User: The target is diphthamide biosynthesis protein 3 from Alveolata: MIVESNYKAVETFDVIYEEVNLIDFEFDESIKTFFYPCPCGDIFEVTLEDLFKGENILKCPSCSLTIKILYTPEELHKYT

The starting nanobody, numbered sequentially like the target, is: QLQLVESGGGLVQAGGSLRLSCTASGSPLIMGWFRQGPGKEREFVAVILKTSLTTYYVDSVKGRFTISRDNAKNTLYLQMNSLKSEDTAVYYCAAYSPLRPRFLYWGKGTRVTVSS

Modelled complex:
């Protein structure tokens, strides 16, 4: 049996559900982690360290939604 | 340990309104409402952040339900308007935990029954 890969079936998984300003996240100082709710009922999370590494695209742990975090380097340094 | 105490559930006619309350013993960063209807899995209803007051709702309740919180009283609210029979469920107050799993703290739930 030959299974052909269909070029039409190649889906991008980089669809951004929402762009969110970092100021709209909740920040937990004790673990240096930002939280933002997902419509599915789970929570997006990212550490301050990962944001400094450029990890500004978050995928929901439970569903396919992704968000992009908007911030400047100046804004990030305010959390150090 | 964070404690959550819910109130406000009851029997209501379709098209009616109810307001749910949940008092927390602390000040969680994220609070929300979930519900479980007969024979269904628990589902997300609404969530609100402490500082920004950003809210999210499941599509089926948008425009009818309003989540809010009073941080001075550590109290979460859900105003439910234009109730439908499919809103019948046990409604649970939930709060974020920095420990996993997320939303570790749950109330015991309050029953809402919407009659046709």
């Amino acid at each position: 049996m030959i299974v052909e890969s269909n070029y039409k079936a190649v889906e991008t998984f980089d669809v951004i559900y929402e762009e969110v300003n970092l100021i709209d996240f909740e920040f937990d100082e004790s673990i240096k982690t930002f939280f933002y709710p997902c419509p599915c009922g789970d929570i997006f999370e990212v550490t301050l360290e990962d944001l400094f590494k450029g990890e500004n695209i978050l995928k929901c742990p439970s569903c396919s939604l992704t968000i992009k975090i908007l911030y400047t380097p100046e804004e990030l340094h305010k959390y150090t | 340990q964070l404690q959550l105490v819910e109130s406000g559930g009851g029997l209501v006619q379709a098209g009616g309104s109810l307001r749910l309350s949940c008092t927390a013993s602390g000040s969680p960063l994220i609070m929300g409402w979930f519900r479980q209807g007969p024979g269904k899995e628990r589902e997300f209803v609404a969530v609100i952040l402490k500082t920004s007051l950003t809210t999210y709702y499941v599509d089926s309740v948008k425009g009818r339900f309003t989540i809010s919180r009073d941080n001075a009283k550590n109290t979460l609210y859900l105003q439910m308007n234009s109730l439908k029979s499919e809103d019948t469920a046990v409604y649970y107050c939930a709060a974020y935990s920095p420990l996993r799993p997320r939303f570790l703290y749950w109330g015991k739930g309050t029953r809402v029954t919407v009659s046709s």

Expert: All structures and binding outcomes here come from computed models of the complex, not from measurements.

User: What do Lys50Arg and Arg102Gly do to the binder?

Expert: The pair scores below the starting design, which remains the baseline. Binder Lys50 hydrogen-bonds through its backbone to target Glu26, while Arg102 forms salt bridges with target Asp42 and Glu45 and rests against Ile43. The variant has no reliable pose. Glycine's lack of a charged side chain is a plausible cost, but the edits are not separated.

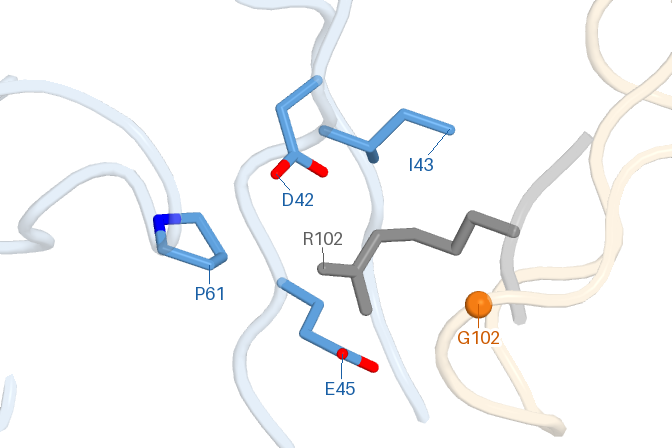
Arg102Gly overlaid on the baseline pose, with the old side chain gray, the new residue orange, and target Asp42, Ile43, Glu45 and Pro61 blue. Throughout, dashed lines are the polar contacts of just the one model drawn; the description keeps to bonds found in a majority of the models.

User: What about Thr51Tyr with Arg100Asp?

Expert: This variant ranks lower than the baseline. Binder Thr51 hydrogen-bonds to target Glu26 through both backbone and side chain, and Arg100 only grazes target Glu45. The new contacts are uncertain; tyrosine may be unable to copy threonine's short reach, or aspartate may be repelled by Glu45.

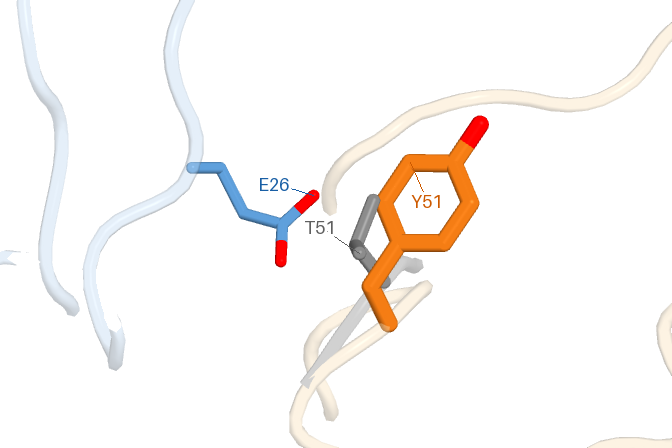
Thr51Tyr beside target Glu26.

User: How do Ile30Asn and Tyr56Arg fare?

Expert: They make a poorer predicted binder. Binder Ile30 lies against target Phe35 and Ile43, while Tyr56 meets target Tyr17, Tyr36, Pro37 and Pro39 and hydrogen-bonds to Glu18. No dependable pose emerges, but both edits put more polar groups into largely nonpolar surroundings, which may explain the result.

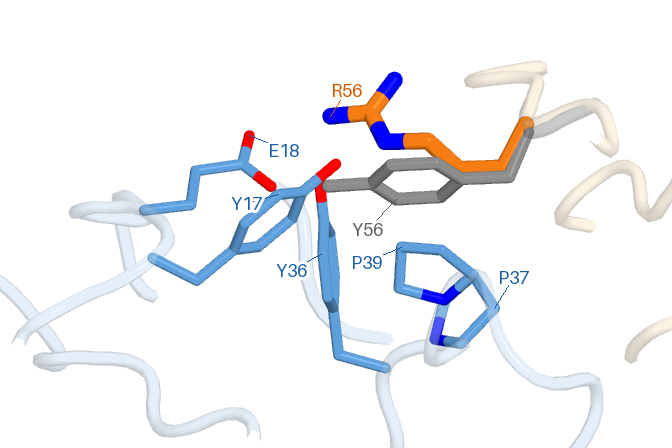
Tyr56Arg overlaid on the baseline pose, near target Tyr17, Glu18, Tyr36, Pro37 and Pro39.

User: And Leu49Ala with Arg102Gly?

Expert: That combination is predicted to bind worse. Binder Leu49 spans target Glu26 and Pro37, a reach alanine probably lacks, and glycine again removes the side chain that pairs with target Asp42 and Glu45. The variant's placement is unclear, and either loss could matter.

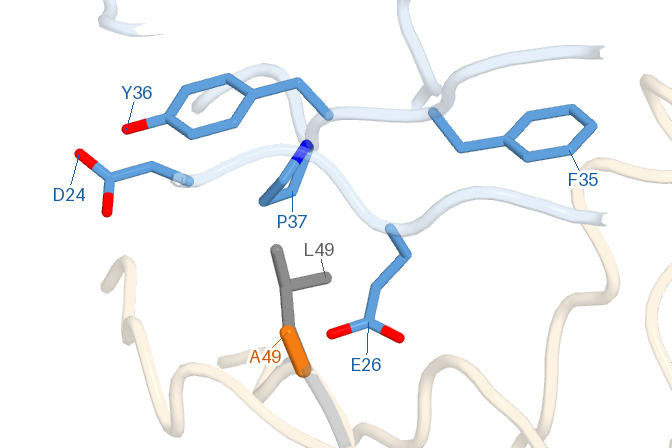
Leu49Ala on the baseline pose, with target Asp24, Glu26, Phe35, Tyr36 and Pro37.

User: What happens with Ile30Arg and Leu49Arg?

Expert: The design scores below the baseline. The original side chains cover target Phe35, Ile43, Glu26 and Pro37, whereas the arginines cannot be placed with confidence. Although the target has acidic residues nearby, their attraction probably does not repay burying charge against this nonpolar patch.

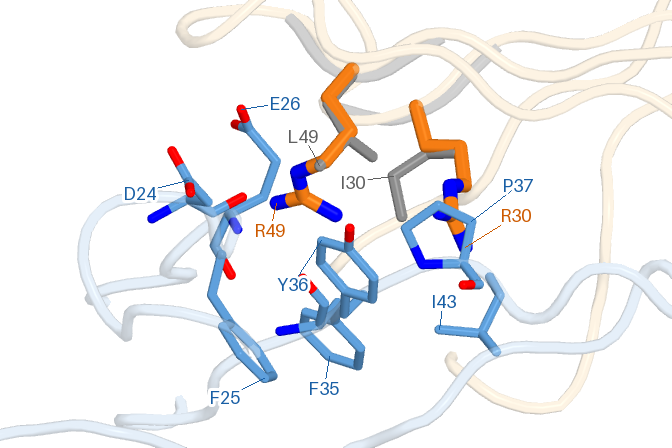
Leu49Arg and Ile30Arg on the baseline pose, with target Glu26, Phe35, Pro37 and Ile43 among the residues shown.

User: What does Leu49Lys do alone?

Expert: It ranks lower. Leucine's contacts with target Glu26 and Pro37 give way to an uncertain pose. Lysine could in principle pair with Glu26, so this isolated edit suggests that branched, nonpolar bulk matters more here than an opposite charge.

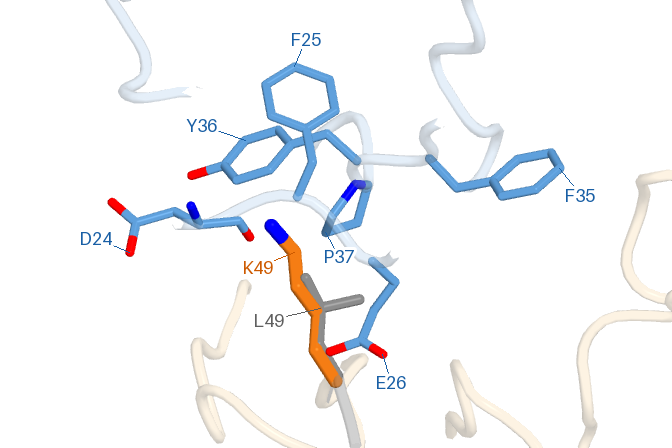
Leu49Lys on the baseline pose, near target Asp24, Phe25, Glu26, Phe35, Tyr36 and Pro37.

User: How about Leu29Phe?

Expert: The result is a poorer predicted binder, so the start is still the baseline. Binder Leu29 sits against target Glu26 and Asp28. With no trustworthy pose for the phenylalanine variant, the contacts do not explain the drop.

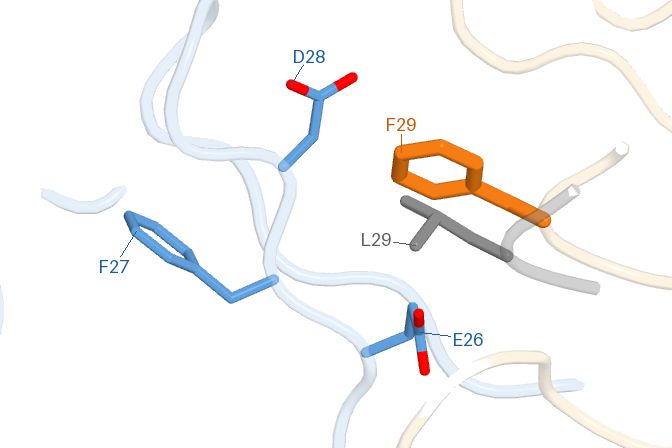
Leu29Phe beside target Glu26, Phe27 and Asp28.

User: What comes of Thr51Arg, Tyr96Phe and Phe103Trp together?

Expert: This step ranks far higher, and all three edits enter the baseline. Binder Arg51 keeps the backbone hydrogen bond to target Glu26 and lies against that residue, trading threonine's side-chain bond for bonds to the backbone of target Ile23 and Phe25. Arginine's long reach suits such backbone oxygens.

Binder Phe96, lacking tyrosine's hydroxyl, touches target Ile43 as well as Phe35. Trp103 retains contact with target Ile43 and adds a hydrogen bond to the Gly41 backbone, which a phenylalanine ring cannot donate. Elsewhere, binder Leu49 gains contact with target Tyr36, and binder Pro98 with target Phe35. No single edit can take the credit.

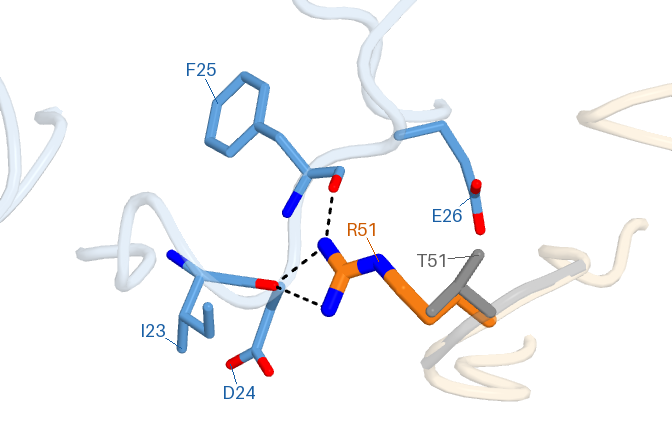
Thr51Arg with target Ile23, Asp24, Phe25 and Glu26.

User: From there, what do Lys50His and Arg51Asn do?

Expert: They score below the new baseline. Both binder positions keep their backbone bonds to target Glu26, and Asn51 adds a side-chain bond to it. However, the shorter asparagine no longer bonds to target Ile23 and Phe25. That is a likely cost, though His50 may contribute.

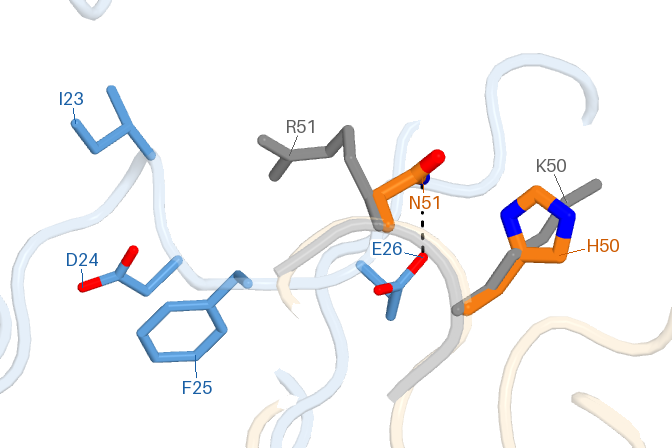
Arg51Asn and Lys50His near target Ile23, Asp24, Phe25 and Glu26.

User: What about Leu49His, Thr54Met and Arg102Phe?

Expert: The variant is predicted to bind far worse. In the baseline, binder Leu49 contacts target Glu26, Tyr36 and Pro37, Thr54 brushes target Tyr36, and Arg102 meets target Ile43 and pairs with Glu45. The new pose is unresolved, leaving added polarity at 49, crowding at 54 and lost charge at 102 as possible causes.

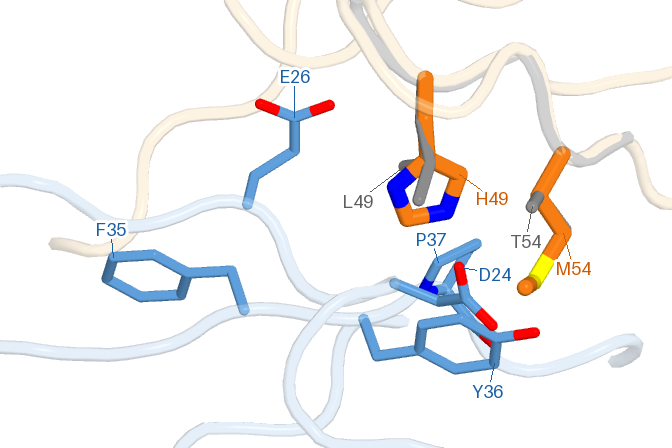
Leu49His and Thr54Met on the baseline pose, with target Asp24, Glu26, Phe35, Tyr36 and Pro37.

User: And Ile30Lys with Thr54Ile?

Expert: These rank far lower. Binder Ile30 rests on target Ile43, and Thr54 hardly reaches target Tyr36; neither replacement has a reliable position. A charge in the nonpolar setting of position 30 is a reasonable suspect, but Ile54 cannot be cleared.

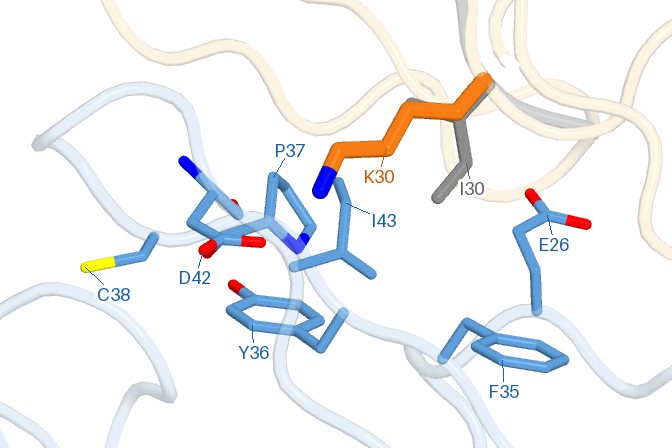
Ile30Lys on the baseline pose, near target residues including Phe35, Pro37 and Ile43.

User: How does Trp103Leu compare?

Expert: It gives a much poorer predicted binder. Tryptophan bonds to the backbone of target Gly41 and leans on Ile43, while the leucine variant finds no convincing pose. Leucine is also hydrophobic, so the large ring, its hydrogen-bond donor, or both appear to matter.

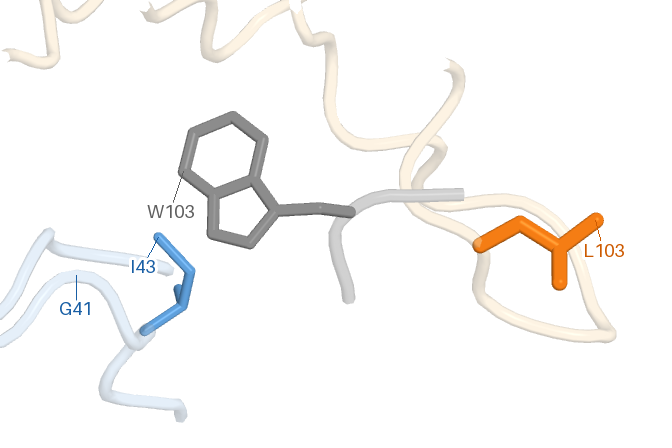
Trp103Leu on the baseline pose, beside target Gly41 and Ile43.

User: What does Thr54Val do?

Expert: It scores above the baseline and is carried forward. Replacing threonine's hydroxyl with a methyl turns a marginal touch on target Tyr36 into a packing contact, plausibly because a nonpolar group of similar size suits the ring. Nearby, binder Ser52 regains its contact with target Asp24 and its hydrogen bond to that residue's backbone, and its own backbone bonds to target Glu26.

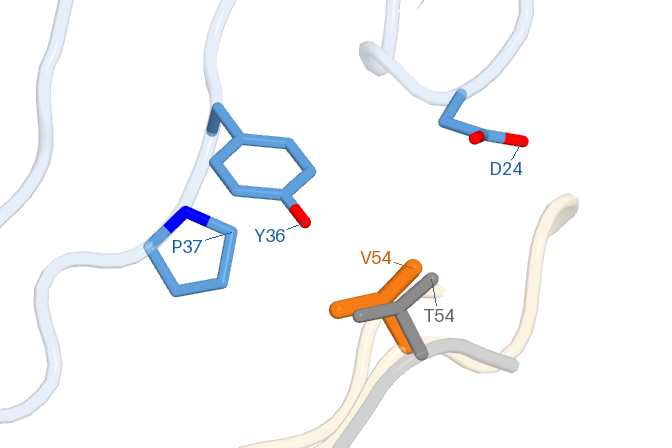
Thr54Val with target Asp24, Tyr36 and Pro37.

User: What follows from Ile30Val, Val47Thr and Ser52Asp?

Expert: The design ranks far lower. Binder Ile30 and Val47 contact target Ile43 and Pro37 respectively, and Ser52 bonds to target Asp24 and Glu26. The new arrangement is uncertain. The edits shrink one nonpolar side chain, make another polar and put a negative charge beside acidic residues, any of which could hurt.

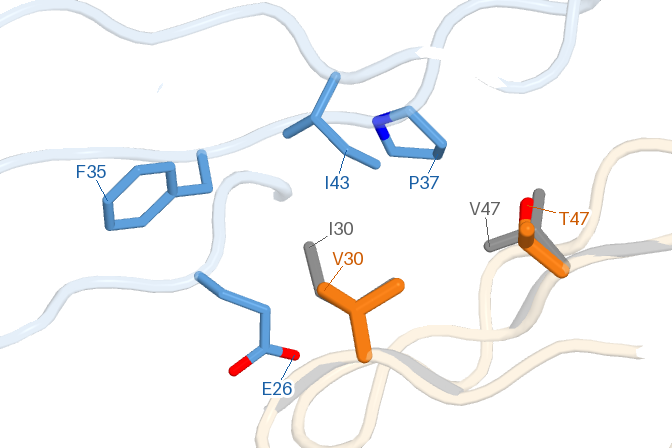
Ile30Val and Val47Thr on the baseline pose, with target Glu26, Phe35, Pro37 and Ile43.

User: And Trp103Gln?

Expert: It is predicted to bind much worse. The bond to target Gly41 disappears, and glutamine makes no lasting target contact. The interface also shifts: binder Leu29 and Ile30 gain target Phe35, and binder Phe34 gains Gly41, but binder Leu29, Phe44 and Tyr56 lose target Asp28, Cys40 and Pro39 respectively. Together with the leucine result, this suggests that neither a flexible donor nor hydrophobicity alone replaces tryptophan.

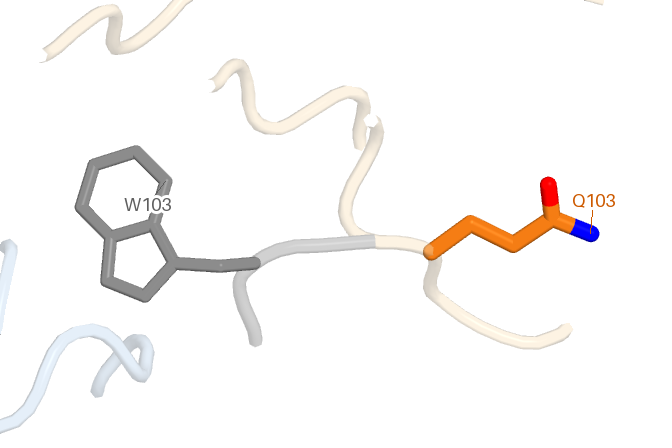
Trp103Gln with the old binder overlaid on the new pose and no target residue near enough to draw.

User: How do Pro101Ser and Leu104Ala fare?

Expert: They make a better predicted binder, and both join the baseline. Binder Ser101 hydrogen-bonds to target Glu45, where proline had no stable contact; position 104 has none before or after. Binder Ile30 gains target Phe35 and Pro98 gains target Asp28, while Leu49 loses target Tyr36 and Arg102 loses its salt bridge to Glu45. The new bond may help, as may a change in loop shape from either edit.

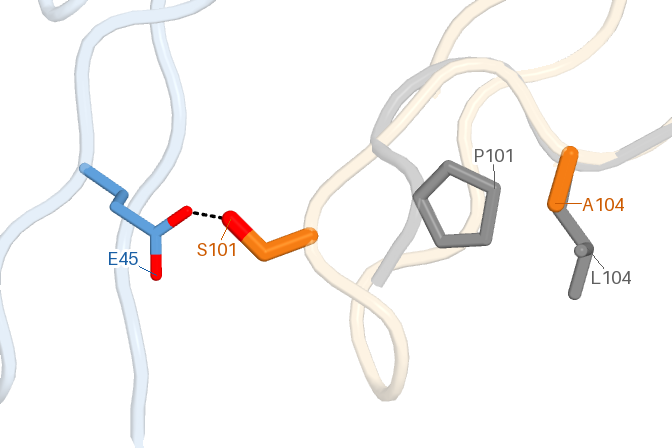
Pro101Ser and Leu104Ala with target Glu45, the old binder overlaid on the new pose.

User: What does Leu29Phe do on this baseline?

Expert: It ranks about level, so leucine stays. Phenylalanine touches the same target residues, Glu26 and Asp28, while binder Ser52 loses its backbone bond to Glu26. The same edit ranked lower in the starting design, so its effect seems to depend on the surrounding interface.

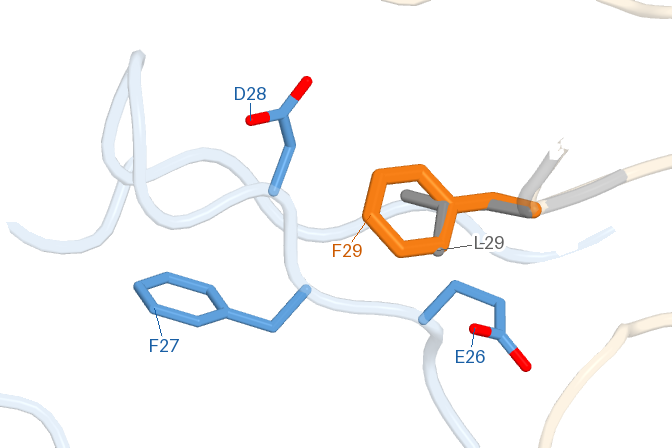
Leu29Phe next to target Glu26, Phe27 and Asp28.

User: What about Ser52Lys, Tyr56Phe and Ser101Pro?

Expert: This step scores far below the baseline. Binder Lys52 still touches target Asp24 but exchanges serine's hydrogen bonds for one to the Ile23 backbone. Phe56 keeps the ring contacts with target Tyr36, Pro37 and Pro39 but cannot bond to Glu18, and Pro101 gives up target Glu45.

Binder Arg51 gains packing and a salt bridge with target Glu26 while losing Ile23, Pro98 moves from target Asp28 to Ile31, and Ile30 loses target Phe35. The missing hydroxyl bonds may outweigh the gains, though their separate costs are unknown.

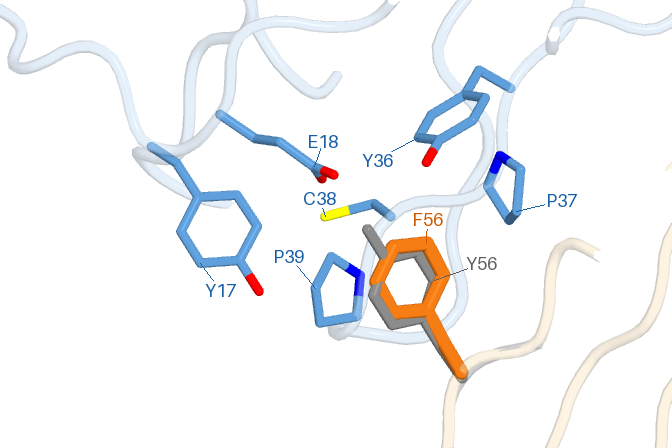
Tyr56Phe among target Tyr17, Glu18, Tyr36, Pro37, Cys38 and Pro39.

User: And Val54Leu with Leu99Gly?

Expert: The pair ranks much lower and is not kept. Binder Leu54 still meets target Tyr36, while Gly99 loses a faint touch on target Ile31. Binder Ser52 lets go of target Asp24, and Ile30 of target Phe35, although Arg102 regains salt bridges to target Asp42 and Glu45. The larger leucine may displace its neighbours, or glycine may loosen the loop.

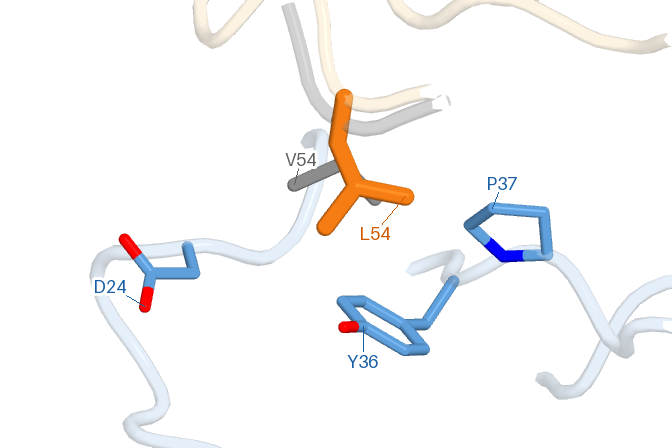
Val54Leu beside target Asp24, Tyr36 and Pro37.

User: Which design ranks highest overall?

Expert: The one carrying Thr51Arg, Thr54Val, Tyr96Phe, Pro101Ser, Phe103Trp and Leu104Ala, which scores far above the start and has a confidently modelled interface: QLQLVESGGGLVQAGGSLRLSCTASGSPLIMGWFRQGPGKEREFVAVILKRSLVTYYVDSVKGRFTISRDNAKNTLYLQMNSLKSEDTAVYYCAAFSPLRSRWAYWGKGTRVTVSS

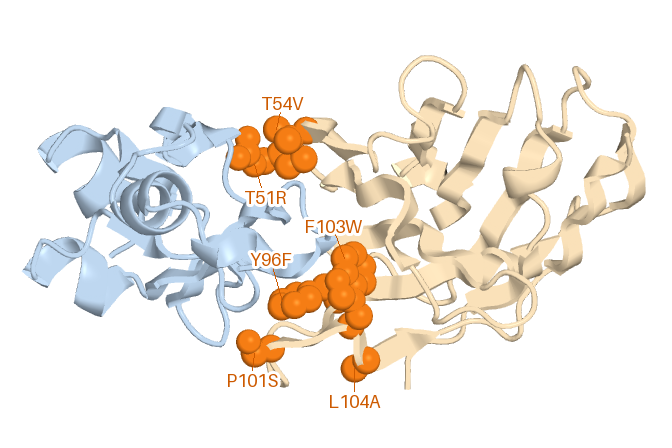
The whole complex, with the target pale blue, the binder pale orange, and side chains that differ from the start as orange spheres.

User: What does this target want from a binder?

Expert: The predictions favor a nonpolar centre, with binder Ile30 and Phe96 on target Phe35 and Ile43, binder Val47 and Leu49 on target Pro37, and a compact Val54 on target Tyr36.

Around it, they favor well-placed hydrogen bonds. The binder backbone at 50 to 52 holds target Glu26, and a long Arg51 reaches the backbone of target Ile23 and Phe25. The hydroxyls of binder Ser52, Tyr56 and Ser101 meet target Asp24, Glu18 and Glu45 respectively, and Trp103 combines a bond to target Gly41 with packing on Ile43. Single edits support Leu49, Val54 and Trp103 most directly; the other preferences rest on contacts and combined edits.

The predictions disfavor charged or polar side chains at 30 and 49 and smaller replacements for Trp103. More tentatively, they disfavor charge at 52 and anything bulkier than valine at 54. Although the site is acidic, they give no reason to sacrifice packing or hydrogen bonds for extra salt bridges.